# Nanobody substitutions at the surface of TfoX1

The target is the DNA transformation protein TfoX1 from Pseudomonadota, and the binder is a 118-residue nanobody (VHH). All structures and binding effects here are computational predictions, with no experimental measurements behind them.

Target sequence: MSQFVQSLHEVFERMGRIDARRMFGGHGIYHDGRMFALVVKDTLYLKADADTLAEFEKRGLPAFGYEREGRRTEMSYRQAPEEIFEDREEAMRWGRLAWEAALRAAAPKRVRGAAAKKRKGKAR

Starting design: QVQLVESGGGLVQAGGSLRLSCAASGSTISIFVVGWYRQAPGKQRDFLAVIYSGGSTNYADSVKGRFTISRDNAKNTAYLQMNSLKVEDTAVYYCAAADIDYDEKEYWGQGTQVTVSS

Co-folded model of the target and the binder:
């Protein structure tokens, strides 16, 4: 198992207990049964959504995956800022941002599709 | 309910090629992370390749350079192109998919047998 992945237990210790689970050649990082981060090739990515995306963008943190034009049609994972690996307070803050995004994503499926469903529900 | 169905397995001579298909139904494969795994008798299931919803890929060292994962969103299908096959590649091959943005259940196909003869 990667030493990088194992180190995340300490990195996020102030956030609480985390679990690393193998998935698709990398690791999903879980807290309270919800995945809030992803590790691929020893790079940590944190869950982001419309509410938190600005925090990642103002720091220039890139999206996980193939993103040639900056176009985003779905919420995704964003690379974690490097300071969290040496600053437990920052790791807790960023981990909680990601965790909160994971909580919002766990809402009922039709809520996670664009806002159109909440206002434009076509009750007929 | 998402269903995955593998096809394209069979018997092939060492050095040969096969292309496996993973056809999805019940949801659009484009929003999923899709991976290929294999399991030989008496061994653990091994990760082989992944393609993420954004198109980036990653491979296990044992197949890098010989196997290529791809996806055709119009056909709702993922593929594993396997070249330079070796007897050691003999296994049941599985595709798996998950919507990692929403922490959904992992979906698995039933598997397709690949047998490489010397």

Numbering runs sequentially along each chain rather than by an antibody scheme. The starting design sits around F24, a loop residue of the target. Binder V33, Y37, F47, V50, A96 and A98 pack against it, and Y37 also hydrogen-bonds to its backbone. In CDR2, Y52 meets target F64 and N58 meets target K41. In CDR3, I100 lies against target M23, M35 and Y77, D101 makes a backbone hydrogen bond to target K47, and Y102 rests on target M75 and A105.

Each trial alters the template, meaning the best design so far, and is compared with it.

## Trial 1: G35Q

The predicted outcome of G35Q is a large loss of binding. Binder G35, in CDR1, only grazes target F24, yet with glutamine there the model finds no reliable pose. Glycine has no side chain, so it probably leaves room that the aromatic ring needs. The template is unchanged.

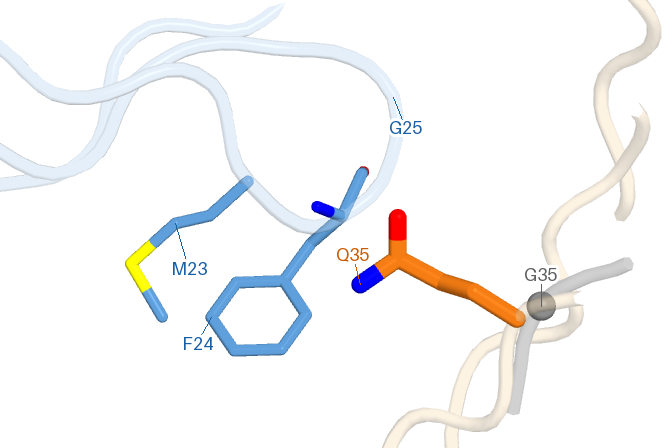
G35Q near target M23, F24 and G25, with the old side chain in gray, the new one in orange and target residues in blue. Here and below, any dashes link polar atoms that lie close in one sampled model; some don't hold up in repeat predictions, and the text doesn't count them.

## Trial 2: Y52W

Computed against the template, Y52W is positive for binding. The CDR2 tyrosine packs only on target F64, whereas tryptophan also reaches target F24, L38 and V40. Its larger ring system appears to join these nonpolar side chains into one cluster, outweighing a lost contact between binder I100 and target M23. Y52W enters the template.

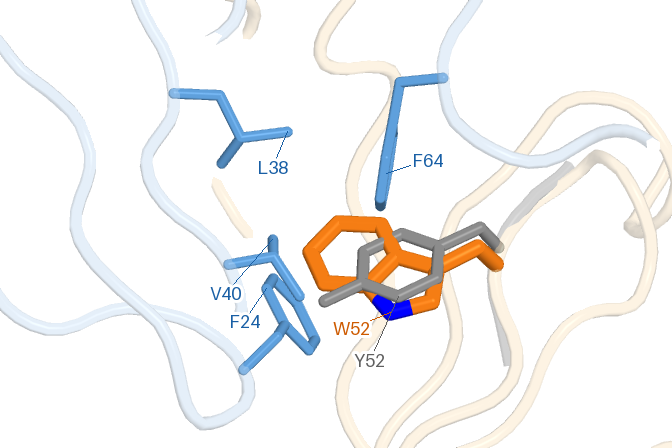
Y52W with target F24, L38, V40 and F64.

## Trial 3: G35I

G35I, within the binding region, is predicted to strongly disfavor binding. The glycine's faint contact with target F24 gives way to a complex that cannot be placed with confidence. Nonpolar isoleucine fares like polar glutamine, which points to size as the likely problem. G35 stays.

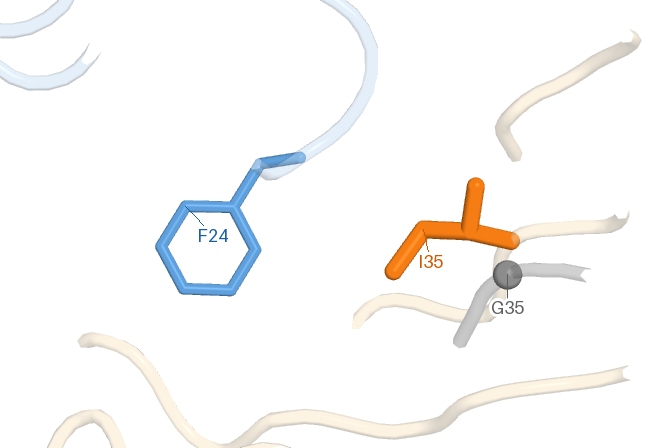
G35I beside target F24.

## Trial 4: S53L and G55M

S53L with G55M renders the binder less potent in the prediction. In CDR2, S53 brushes target Y66 and G55 brushes target G65, but neither replacement holds a lasting contact. Binder I100 regains target M23, without rescuing the variant. The pair may expose nonpolar surface or strain the loop, and both substitutions are dropped.

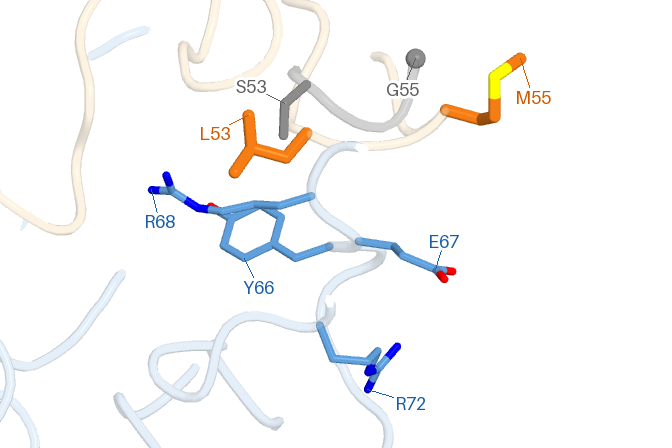
S53L and G55M near target Y66, E67, R68 and R72.

## Trial 5: D103P

Note: D103P is expected to leave the complex about as strong as before. The CDR3 aspartate has no consistent partner, while proline packs on target M35. Binder I100 recovers target M23, and binder D101 trades its backbone hydrogen bond to target K47 for a salt bridge. These shifts seem to yield no net benefit, so D103 stays.

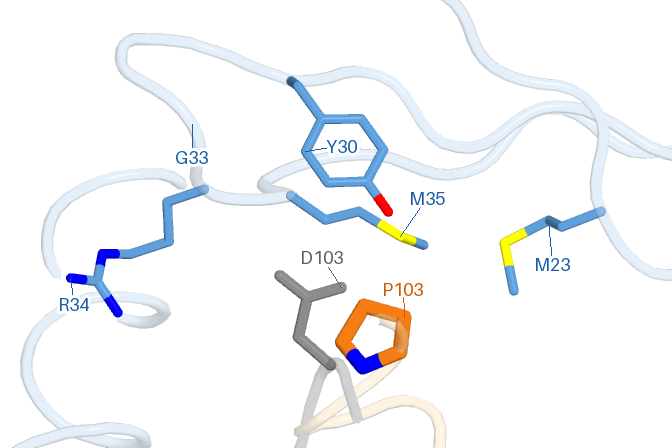
D103P with target M23, Y30, G33, R34 and M35.

## Trial 6: G35L, V50L, N58L and D101M

The variant carrying G35L, V50L, N58L and D101M loses much of its predicted affinity. In the template, G35 and V50 face target F24, N58 packs on target K41, and D101 engages target K47 and M75. The variant has no dependable pose. Filling position 35 could explain this, given the earlier single substitutions, but the other three remain untested alone. None is kept.

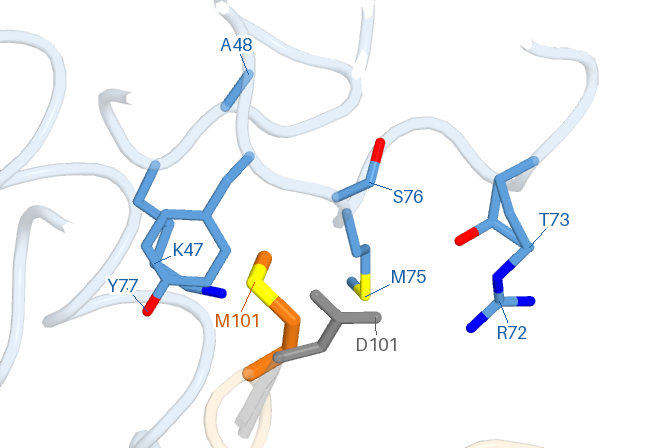
D101M, with the variant laid onto the earlier design's pose, near target K47, M75, S76 and Y77.

## Trial 7: V33D, V34I, V50I and D101Y

The computed outcome of V33D, V34I, V50I and D101Y together is a large loss of binding. Binder V33 and V50 pack on target F24, V34 lies at its fringe, and D101 contacts target K47 and M75. No convincing pose survives. A charge beside the phenylalanine ring is plausibly costly, as is added bulk, though the cause cannot be isolated. The template stands.

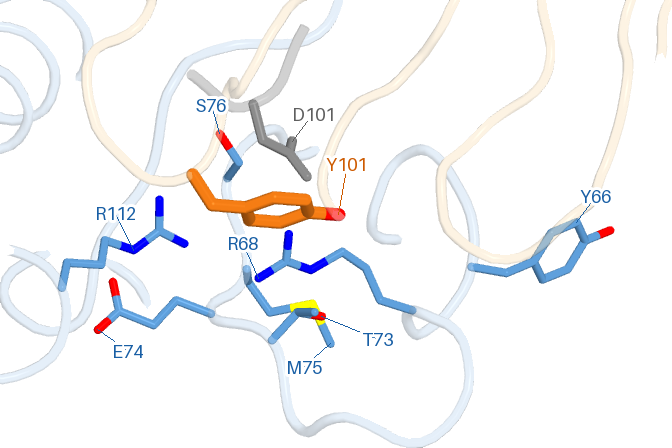
D101Y near target T73, E74, M75 and S76.

## Trial 8: I100L and E104Q

Against the template, I100L with E104Q computes as positive for binding. Both lie in CDR3, and the pose shifts. I100 packs on target Y77, while L100 instead packs on target M23, M35 and M75 and keeps the backbone hydrogen bond to Y77. E104 has no stable contact, while Q104 lies against target R34 and M35 and hydrogen-bonds to the M35 backbone.

Binder D101 also gains a salt bridge to target K47, and binder Y102 a backbone hydrogen bond to target R34. Leucine's shape may suit the flexible methionines, and a neutral amide can donate a hydrogen bond where a carboxylate cannot. The credit belongs to the pair, and both enter the template.

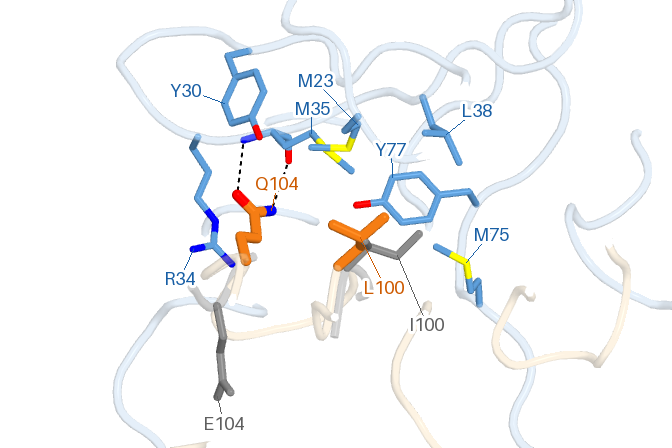
I100L and E104Q with target M23, R34, M35, M75 and Y77.

## Trial 9: L100P and D101E

Within the CDR3 binding region, L100P with D101E is modelled as strongly disfavoring binding. Binder L100 contacts the three target methionines and Y77, while D101 bonds to target K47 and S76. The variant cannot be docked reliably. Proline lacks a backbone NH and restricts the loop, and glutamate holds its charge farther out, so either could upset these bonds. Both are discarded.

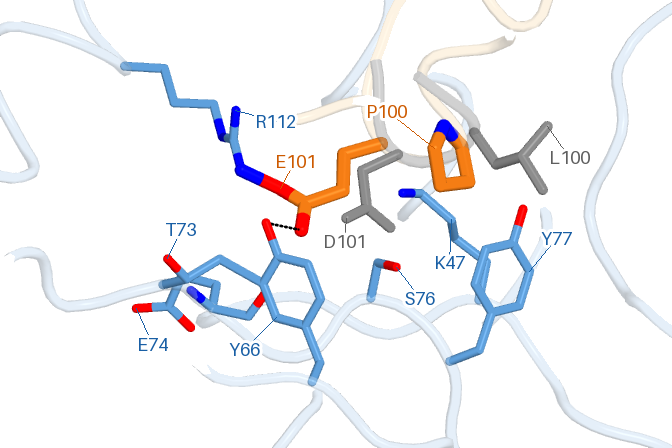
L100P and D101E near target K47, S76 and Y77.

## Trial 10: G54N and E106L

G54N with E106L renders the binder neither more nor less potent in the prediction. Both original residues make only glancing contacts. In CDR2, N54 now hydrogen-bonds to the backbone of target F64, makes a backbone hydrogen bond to target R68 and packs on target M75. In CDR3, L106 reaches target F24.

Among other rearrangements, binder L100 loses its hydrogen bond to target Y77, and binder Y102 moves from target A105 to A106. Gains and losses may cancel. The template is unchanged.

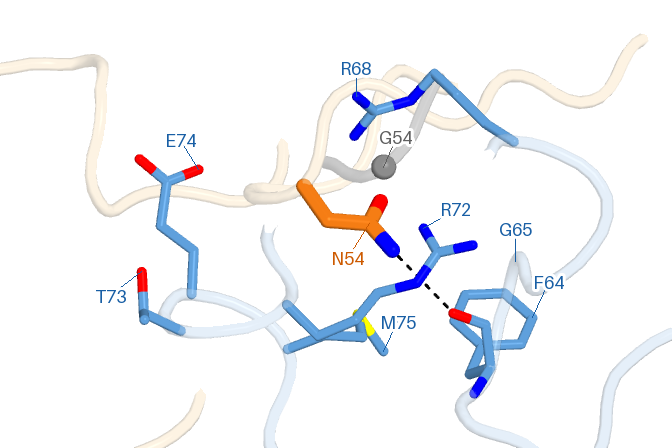
G54N with target F64, G65, R68 and M75.

## Trial 11: G35R and Y102E

Note: G35R with Y102E is expected to weaken the complex greatly. In the template, G35 sits at the edge of target F24, and Y102 packs on target A105 and bonds through its backbone to target R34. The variant has no trustworthy pose. Arginine probably crowds F24, which leaves the effect of losing the tyrosine ring unresolved. Neither substitution is kept.

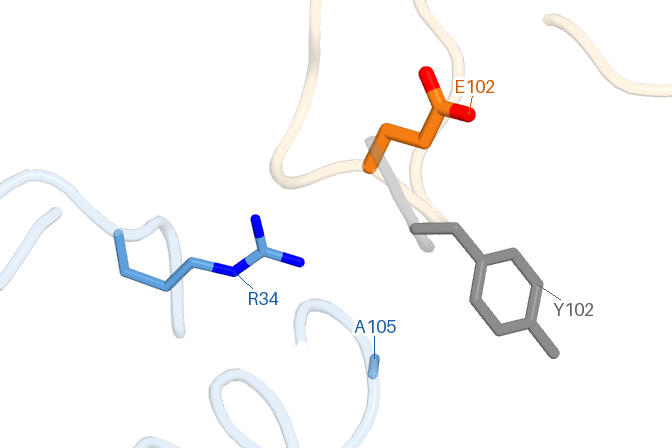
Y102E, with the variant laid onto the earlier design's pose, beside target R34 and A105.

## Trial 12: V33T, G54N, S56I and E106L

The variant with V33T, G54N, S56I and E106L gains predicted affinity. T33, close to valine in shape, still packs on target F24, now joined by binder L106 and L100. N54 again engages target F64 and M75, and its backbone bonds to target R71. I56 packs on target G65, which serine only skims. Binder A96 loses contact with target F24, and the salt bridge from binder D101 to target K47 disappears.

Since G54N and E106L were neutral as a pair, the gain seems to need T33, I56 or both, perhaps in concert with that pair. All four enter the template.

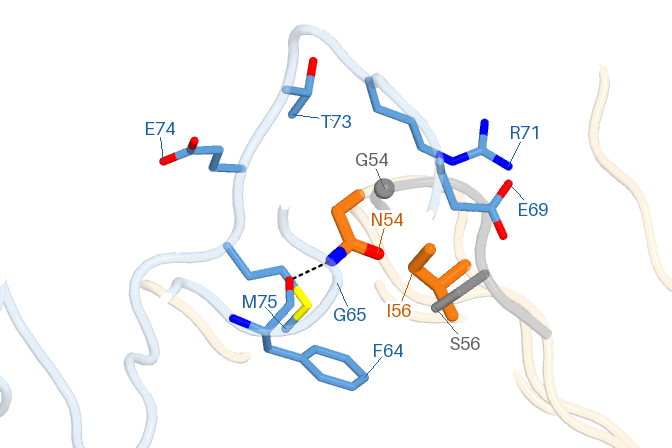
G54N and S56I with target F64, G65, R71 and M75.

## Trial 13: L100F and D101Q

The predicted outcome of L100F with D101Q is a loss of binding. F100 keeps target M23, F24 and M35 but loses target M75 and the backbone bond to target Y77. Q101 merely grazes target K47 and A105, giving up aspartate's hydrogen bonds to target K47 and S76. The larger side chains may hold CDR3 away from these partners. L100 and D101 stay.

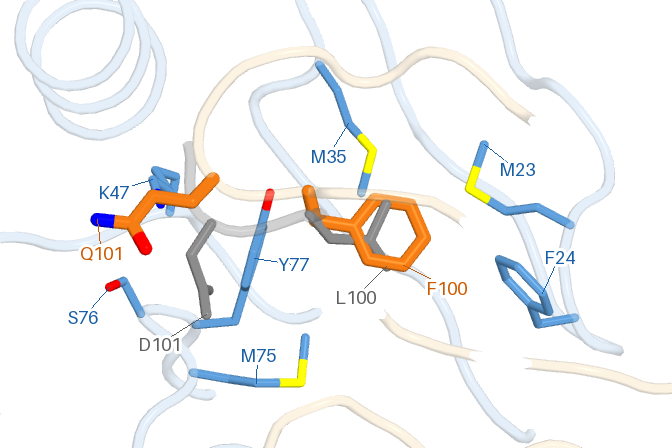
L100F and D101Q with target M23, F24, M35, K47, M75, S76 and Y77.

## Trial 14: G35V and V50M

Compared with the template, G35V with V50M computes as strongly negative for binding. Both positions face target F24, G35 lightly and V50 closely, and enlarging them leaves no credible pose. This fits the idea that even valine is too large at 35, although methionine may contribute. Both are dropped.

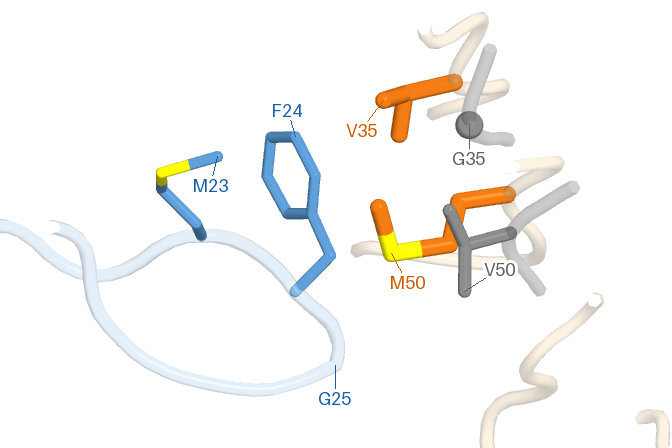
G35V and V50M near target M23, F24 and G25.

## Trial 15: V50M and W52L

V50M with W52L, in the CDR2 binding region, is predicted to disfavor binding heavily. M50 still packs on target F24, but L52 retains only target F64, losing tryptophan's contacts with target F24, L38, V40 and M75. The pose shifts, binder N54 lets go of target F64 and M75, and binder L100 loses target M23. Leucine is probably too small to span the patch, though it is not tested alone. The template stands.

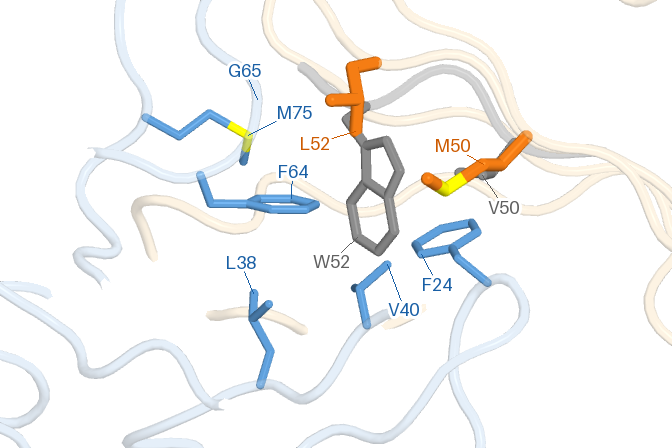
V50M and W52L with target F24, L38, V40, F64 and M75.

## Trial 16: I56R

I56R leaves the binder about equally potent in the prediction. Isoleucine packs on target G65, whereas arginine packs on target F64. The arginine and binder K64 also come near the like charge of target K41, so repulsion may offset any useful packing. Position 56 appears tolerant, and I56 stays.

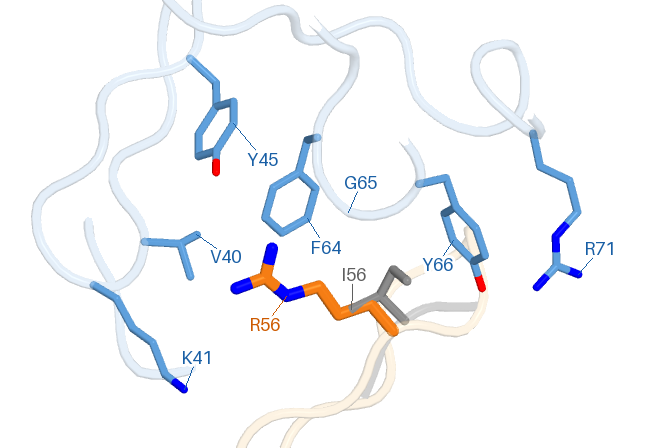
I56R near target V40, K41, F64 and G65.

## Trial 17: W52I

Note: W52I is expected to weaken the complex greatly. Isoleucine reaches only target F64, losing target F24, L38, V40 and M75. Binder N54 moves its hydrogen bond from the backbone of target F64 to that of G65, and both N54 and binder L100 lose target M75. This single substitution suggests that the broad tryptophan ring fills the patch and helps position its neighbors. W52 stays.

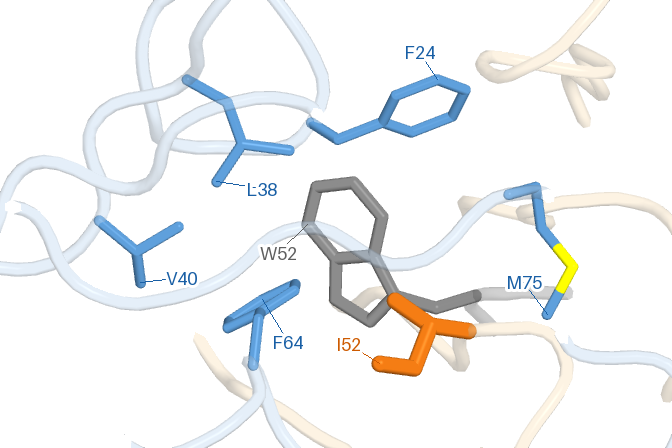
W52I with target F24, L38, V40, F64 and M75.

## The final design and what the target wants

The best design comes from trial 12 and carries V33T, Y52W, G54N, S56I, I100L, E104Q and E106L. It is predicted to bind far better than the starting design, with a confidently modelled interface.

Final sequence: QVQLVESGGGLVQAGGSLRLSCAASGSTISIFTVGWYRQAPGKQRDFLAVIWSNGITNYADSVKGRFTISRDNAKNTAYLQMNSLKVEDTAVYYCAAADLDYDQKLYWGQGTQVTVSS

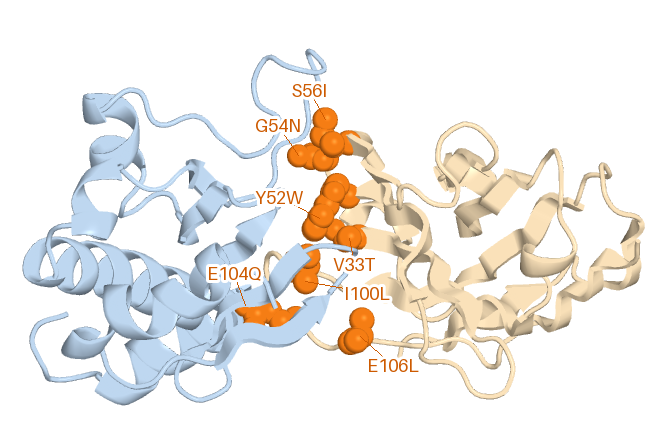
The whole final complex, with the target in pale blue, the binder in pale orange and side chains that differ from the start as orange spheres.

The predictions favor an uncharged, largely nonpolar pocket around target F24, formed by binder T33, F47, V50, W52, A98, L100 and L106, with Y37 bonding to the F24 backbone. They favor glycine at binder position 35, since every variant with a side chain there loses its pose. At 52 they favor tryptophan, which spans target F24, L38, V40, F64 and M75 as neither tyrosine nor the aliphatic replacements do.

In CDR3, the favored combination is leucine at 100 against the target's methionines, aspartate at 101 bonding to target K47 and S76, tyrosine at 102 on target A105, and a neutral amide at 104 along target R34 and M35. In CDR2, N54 supplies hydrogen bonds to the target's loop. These preferences come from grouped substitutions and are less certain individually. Binder positions 56 and 103 tolerate the single changes tried.

The predictions argue against filling position 35 or shrinking the ring at 52 and, more tentatively, against disturbing the 100–101 pair or adding nonpolar bulk at 53 and 55, where it finds no partner.